The starting design is a 68-residue helical minibinder set against a thioesterase domain-containing protein.

Target sequence: MIHTVHTVRVRYGETDPMKYVYYGNYAEYFEVARVELFRSIGIAYDEIENRGIWLLVSEYHTKYLKPARYDEVLEIHTFIKKLPDGVRIIFDYEIYNPKGEKITEASTTLFFLNAKTGRIMPCSDFLLDLMKPYF

Starting binder sequence: SFSRRLAAEMLMYFIKELGLSSDDIDLISEFVQALFKLDDDPEKRKEMEKLFKKDPKAFVREVKKMMQ

Modelled complex:
Amino acid sequence: MIHTVHTVRVRYGETDPMKYVYYGNYAEYFEVARVELFRSIGIAYDEIENRGIWLLVSEYHTKYLKPARYDEVLEIHTFIKKLPDGVRIIFDYEIYNPKGEKITEASTTLFFLNAKTGRIMPCSDFLLDLMKPYF
Amino acid sequence: SFSRRLAAEMLMYFIKELGLSSDDIDLISEFVQALFKLDDDPEKRKEMEKLFKKDPKAFVREVKKMMQ
Repeated sequence: MIHTVHTVRVRYGETDPMKYVYYGNYAEYFEVARVELFRSIGIAYDEIENRGIWLLVSEYHTKYLKPARYDEVLEIHTFIKKLPDGVRIIFDYEIYNPKGEKITEASTTLFFLNAKTGRIMPCSDFLLDLMKPYF
Repeated sequence: SFSRRLAAEMLMYFIKELGLSSDDIDLISEFVQALFKLDDDPEKRKEMEKLFKKDPKAFVREVKKMMQ
């Protein structure tokens, strides 16, 4: 599987999502996590788009175990557990606070899209070749 | 163009409102392609963004017209 770790410092305003399932703040964390994961396997996110590939979130699942506080440095673990075999890629996430406690579990499912038309397409052989060494 | 976050919100709402699953690939692809066509009409795109925020059910009806 692919596994990467990065850190983020919680900014002001990011700590008020819990009245609703407010994925907006965490969605931003997970977008950065996906960018960092692709970087860890050798590709910048802009290069994916330059190759005509767009990724769009279609499902977002999260389980909030504990709150995150302003100015905490969170450790975000990001996983691709299965090589894409169609039009979807699934990322899994685990977030830890500075005390080492797991505070969040999440997943995002994204479609591969033609970047010009928005048509759903299979995962490219280019991306598959980058990911294959980890599986 | 729509931001990735806003496009994702629009798509997830569309799936839920129509009772679709992520396996309804053809309808989902048509919806996303309709959103991409709005890149050619920035004024309509702005109107559709405001419509989604104000009345997301009406937004879905308007996009469905575009999907023809």

All structures here are computed models, so every effect on binding is a prediction rather than a measurement.

Two binder helices and their connecting loop lie across the target's strands. In helix 1, Arg4 forms salt bridges with target Glu31 and Glu49, while Ala8, Leu11 and Met12 rest along the target strand from Leu56 to Glu59. In the loop, Ser22 and Asp23 hold target Arg88. Helix 2 sets Ile25 and Ile28 against target Phe111 and Ile120, and places Phe36 by target Trp54 and Leu113.

Each design is compared with the parent sequence, meaning the best design up to that point.

## Design 1: Positions 5, 12, 28 and 36

This design combines Arg5Asn, Met12Glu, Ile28Arg and Phe36Thr. In the parent sequence, Arg5 hydrogen-bonds to the backbone of target Gly24, Met12 lies on target Ser58 and Glu59, and Ile28 meets target Phe111 and Ile120. Phe36 nestles among target Trp54, Leu113 and the loop from Ala115 to Gly118.

Following these swaps, predicted binding is greatly reduced, and they are discarded. The binder can no longer be placed reliably. Putting a charge against a hydrophobic patch and removing a well-packed ring are both plausible causes, but no swap can be singled out.

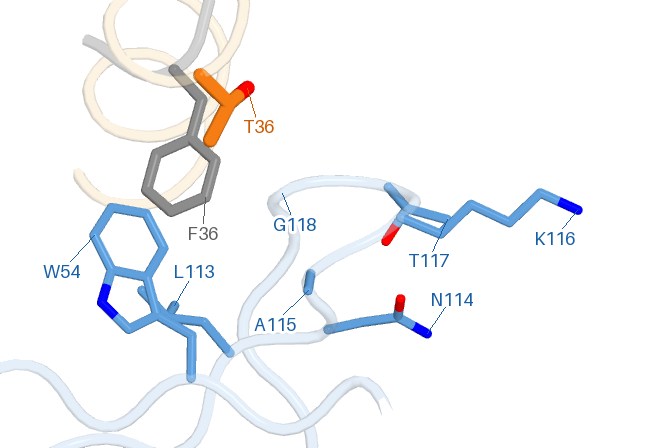
Phe36Thr beside target Trp54, Leu113 and the adjoining loop, with the old side chain gray, the new one orange and target residues blue. In every panel, a dashed line is a polar contact in that particular model; the discussion ignores those that don't recur across predictions.

## Design 2: Arg5Leu

Arg5Leu replaces the helix 1 arginine that hydrogen-bonds to the backbone of target Gly24. The mutant's predicted classification is affinity-neutral. Leu5 settles against target Ala27 and Glu28, so new packing may offset the lost bond, or neither contact may matter much. The parent sequence stays.

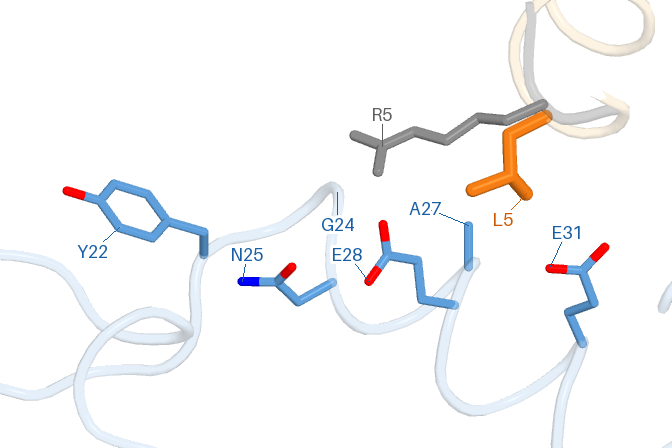
Arg5Leu near target Gly24, Ala27, Glu28 and Glu31.

## Design 3: Ala7Met

Ala7Met lengthens a helix 1 side chain that only grazes target Leu56. The modeled interface after this swap is plausibly as stable as before. Met7 brushes target Trp54 as well as Leu56, apparently too lightly to matter here, and is not adopted at this step.

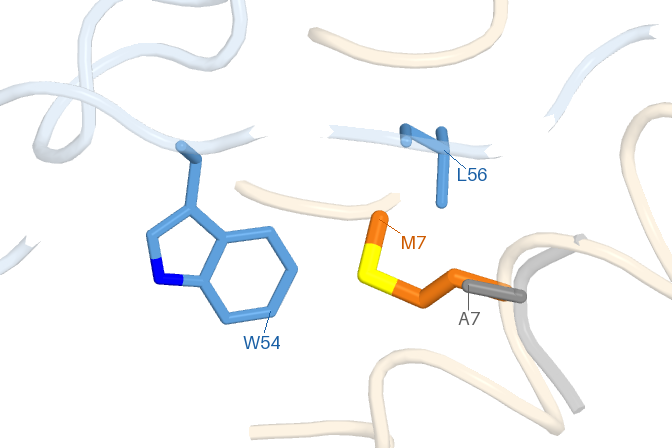
Ala7Met beside target Trp54 and Leu56.

## Design 4: Positions 4, 15, 30 and 33

The swaps are Arg4Lys, Ile15Lys, Glu30Asp and Gln33Glu. Besides making its salt bridges, Arg4 leans on target Tyr45 and Trp54. Ile15 scarcely reaches target Ser58, Glu30 has no lasting partner on the target, and Gln33 rests on target Gly118 and Arg119.

Following these swaps, predicted binding is enhanced, and this design becomes the parent sequence. Lys4 retains only the contacts with target Glu49 and Trp54, while Lys15 hydrogen-bonds to both the backbone and side chain of target Ser58. Asp30 and Glu33 each form a salt bridge with target Arg119, which binder Ser29 now also engages. Binder Met12 loses touch with target Glu59. The acids around Arg119 and the new bonds to the strand could both help, although the gain belongs to the swaps as a group.

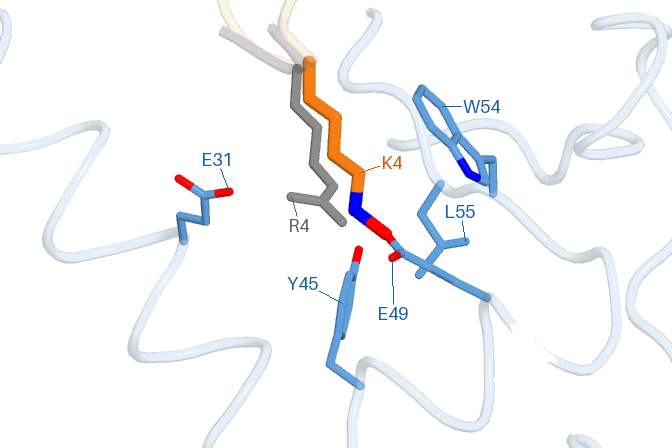
Arg4Lys among target Glu31, Tyr45, Glu49 and Trp54.

## Design 5: Phe2Ile

Phe2Ile removes a ring near the binder's amino terminus that skims target Trp54. This mutant is classed as affinity-neutral in the prediction. Ile2 makes no persistent contact with the target, suggesting that the ring contributes little. The swap is not kept.

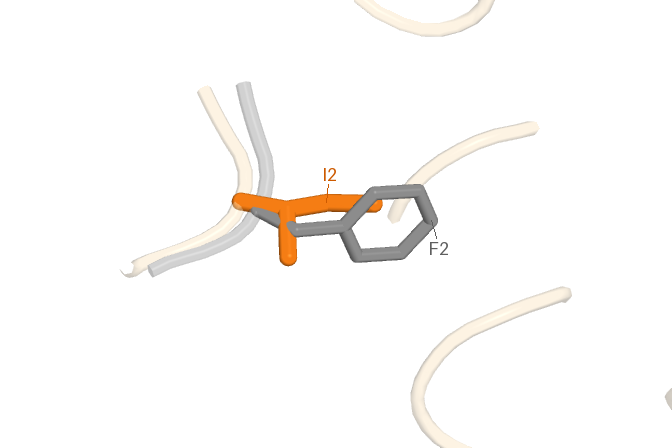
Phe2Ile, with no target residue near enough to be drawn.

## Design 6: Positions 15, 25, 33 and 50

This design carries Lys15Arg, Ile25Glu, Glu33Gln and Lys50Glu. Beforehand, Lys15 bonds to target Ser58, Ile25 covers target Phe111 and Ile120, and Glu33 pairs with target Arg119. Lys50, in helix 3, has no regular contact with the target.

The modeled interface after these swaps is plausibly far less stable, and the parent sequence stands. Arg15 keeps the backbone bond and adds a salt bridge to target Glu59, and binder Arg5 gains one to target Glu31. Glu25 leaves the hydrophobic patch for target Val87 and a salt bridge with Arg88. Gln33 lies against target Gly118 and Arg119, but that arginine loses its salt bridges to the binder and its contacts with Ser29. Glu50 remains unengaged. The new charge pairs probably cannot repay the lost packing and the disrupted Arg119 network.

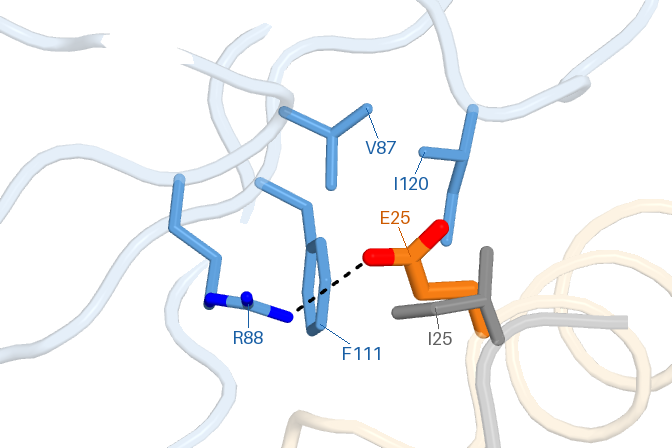
Ile25Glu among target Val87, Arg88, Phe111 and Ile120.

## Design 7: Ser22Asn

Ser22Asn alters a loop residue that hydrogen-bonds to target Glu59 and, through its own backbone, to target Arg88. Following the swap, predicted binding is enhanced, and Asn22 enters the parent sequence.

Asparagine preserves both bonds, adds one to target Ser58 and packs against target Phe111. Binder Lys15 gives up its bond to the Ser58 side chain but still holds the backbone. The slightly longer amide seems to reach partners that the serine hydroxyl cannot.

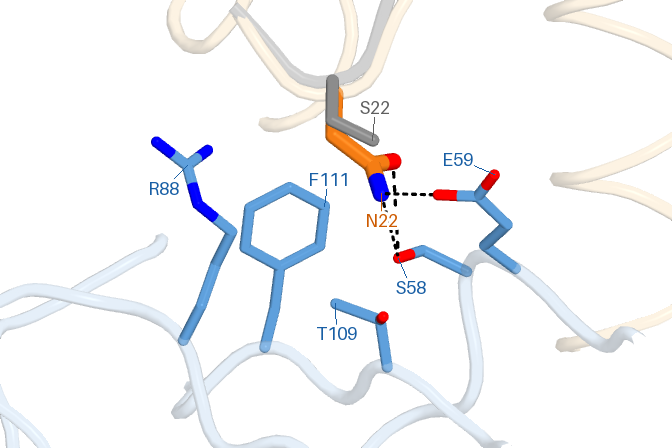
Ser22Asn among target Ser58, Glu59, Arg88 and Phe111.

## Design 8: Asn22Tyr

Asn22Tyr puts an aromatic ring in place of the amide that links target Ser58 and Glu59 and touches Phe111. The predicted classification is strongly affinity-reducing, so Asn22 stays.

Tyr22 lies against target Glu59 and Arg88 and keeps its backbone bond, but the side-chain hydrogen bonds and the Phe111 contact disappear. Taken together, serine, asparagine and tyrosine suggest a site suited to a compact polar group.

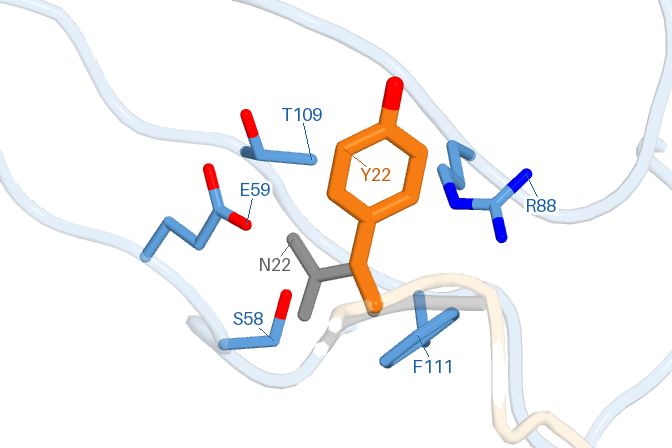
Asn22Tyr among target Ser58, Glu59, Arg88 and Phe111.

## Design 9: Lys15Ala

Lys15Ala trims away the side chain that bonds to the backbone of target Ser58. The modeled interface is plausibly less stable afterward, and lysine is retained. Ala15 has no sustained contact with the target. A long hydrogen-bond donor therefore appears useful for spanning the gap between helix 1 and the strand.

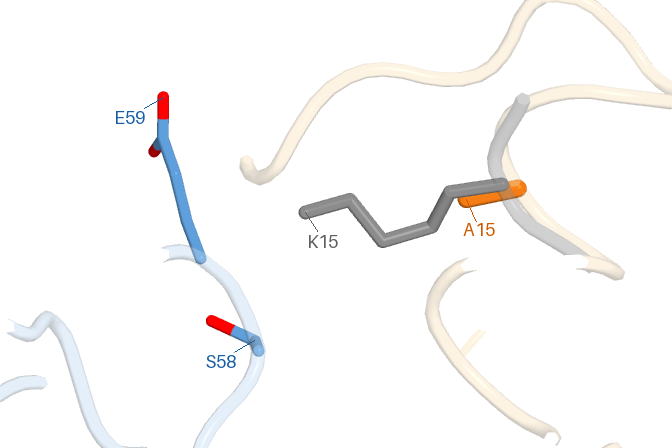
Lys15Ala beside target Ser58 and Glu59.

## Design 10: Ala7Met

Ala7Met is now made in the current parent sequence, where Ala7 still only grazes target Leu56. Following the swap, predicted binding is enhanced, and Met7 is carried forward.

As in design 3, methionine makes only glancing contact with target Trp54 and Leu56, so the contacts do not explain the different outcome. The value of this swap may depend on the other swaps adopted in between.

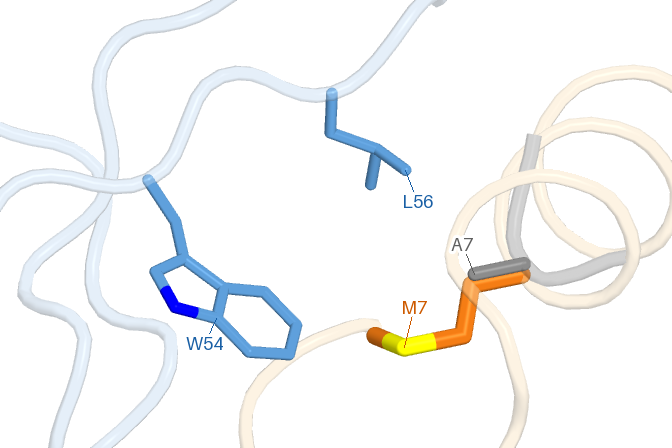
Ala7Met next to target Trp54 and Leu56.

## Design 11: Leu11Arg

Leu11Arg introduces a charge where helix 1 presses on target Leu56 and Ser58. The prediction classes this mutant as strongly affinity-reducing, and it is dropped. No dependable bound arrangement emerges. Arginine is probably too long for this close-packed site, and its charge costly to withdraw from water.

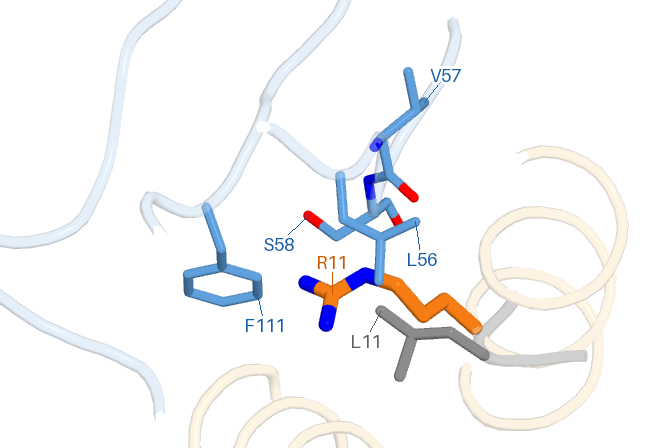
Leu11Arg, laid onto the earlier design's pose, near target Leu56, Val57, Ser58 and Phe111.

## Design 12: Glu33Leu

Glu33Leu replaces the helix 2 acid that lies along target Arg119 and pairs with its charge. The interface after this swap is predicted to be far less stable, so Glu33 remains.

The binder's placement becomes uncertain. Losing the salt bridge is unlikely to be the whole reason, since the starting design docks with glutamine here. The position seems to prefer a polar side chain to a branched hydrophobic one.

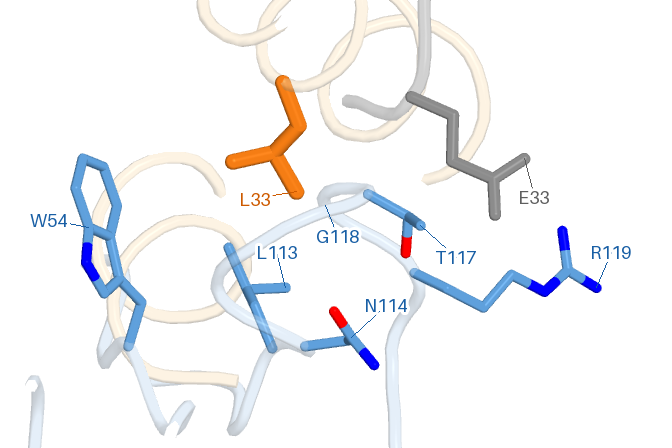
Glu33Leu, overlaid on the earlier design's pose, near target Leu113, Gly118 and Arg119.

## Design 13: Positions 12, 23, 29 and 36

The swaps are Met12Asn, Asp23Glu, Ser29Asp and Phe36Val. Met12 rests on target Ser58, Asp23 pairs with target Arg88, and Ser29 touches target Ile120 and hydrogen-bonds to its backbone. Phe36 sits against target Trp54, Leu113 and the neighboring loop.

Following these swaps, predicted binding is sharply reduced, and none is kept. The model yields no trustworthy complex. As in design 1, a large loss accompanies removal of the Phe36 ring, but both designs also change Met12 and other contacts, so the cause is unresolved.

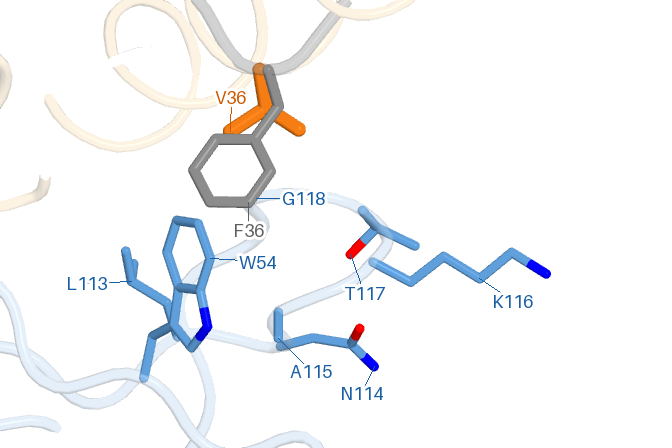
Phe36Val beside target Trp54, Leu113 and the loop from Ala115 to Gly118.

## Design 14: Arg5Thr

Arg5Thr shortens a residue that, in the current parent sequence, forms a salt bridge with target Glu28. Its predicted classification is affinity-neutral, and it is not adopted. Thr5 only just reaches target Glu31, which suggests that the bridge is dispensable.

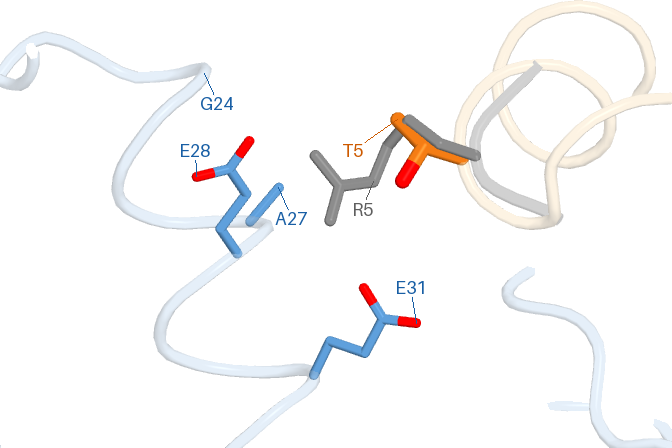
Arg5Thr near target Gly24, Ala27, Glu28 and Glu31.

## Design 15: Arg5Gln

Arg5Gln exchanges the same partner of target Glu28 for a neutral amide. The modeled interface is plausibly as stable as before, and the parent sequence is unchanged. Gln5 merely brushes target Gly24 and Ala27, again implying little need for a charge here.

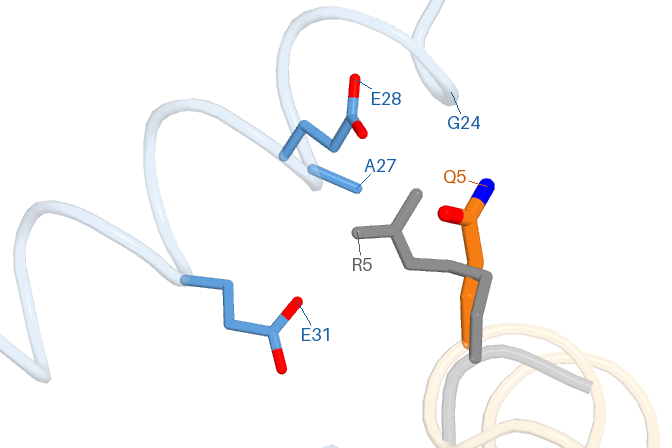
Arg5Gln near target Gly24, Ala27, Glu28 and Glu31.

## Design 16: Arg5Lys

Arg5Lys offers target Glu28 an amine in place of the guanidinium group. Following the swap, predicted binding is essentially unaltered, and arginine stays. Lys5 makes faint contact with target Gly24 and Glu28. With leucine, threonine and glutamine behaving alike, position 5 appears broadly tolerant.

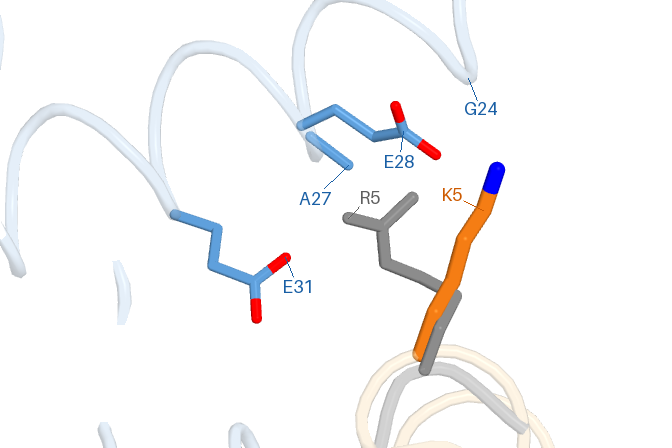
Arg5Lys near target Gly24, Ala27, Glu28 and Glu31.

## Design 17: Asp23Glu

Asp23Glu adds one methylene to the loop acid that pairs with target Arg88. The mutant's computed classification is strongly affinity-reducing, and Asp23 is retained.

Glu23 hardly contacts Arg88, and the salt bridge is gone. Elsewhere, binder Asn22, Ile25 and Val32 gain packing with target Arg88, Val87 and Leu113, respectively, while binder Phe36 loses target Lys116. The longer acid probably misplaces its charge and shifts the fit. It may also contribute to the loss in design 13.

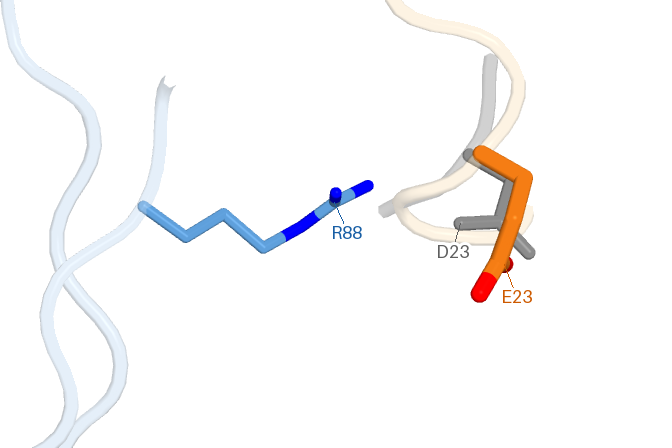
Asp23Glu beside target Arg88.

## What the target favors

The best design overall is design 10, with far better predicted binding than the start and a confidently modeled interface. It carries Arg4Lys, Ala7Met, Ile15Lys, Ser22Asn, Glu30Asp and Gln33Glu.

Final binder sequence: SFSKRLMAEMLMYFKKELGLSNDDIDLISDFVEALFKLDDDPEKRKEMEKLFKKDPKAFVREVKKMMQ

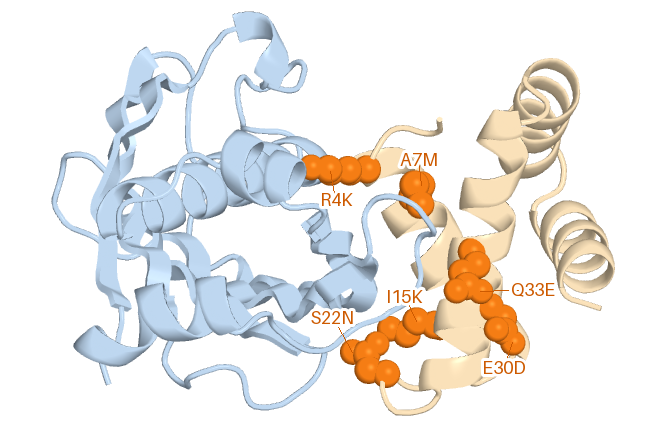
The whole final complex, with the target pale blue, the binder pale orange and side chains that differ from the start as orange spheres.

The predictions favor a hydrophobic center, with binder Leu11 and Val32 on target Leu56, Ile25 and Ile28 on target Phe111 and Ile120, and Phe36 against target Trp54 and Leu113. Of these, only Leu11 is tested alone; the case for the others rests on modeled contacts or combined swaps.

Around that center, they favor polar side chains of suitable reach: lysine at 15 for the target Ser58 backbone, asparagine at 22 for target Ser58 and Glu59, aspartate at 23 for target Arg88, and glutamate at 33 for target Arg119. Binder Lys4 pairs with target Glu49, whereas the Asp30 salt bridge does not persist in the final model. Positions 2 and 5 tolerate the single swaps tried, and methionine at 7 helps only in the later background.

The predictions disfavor charges in the hydrophobic center, alanine at 15, a bulky ring at 22, leucine at 33, and even a slightly longer acid at 23.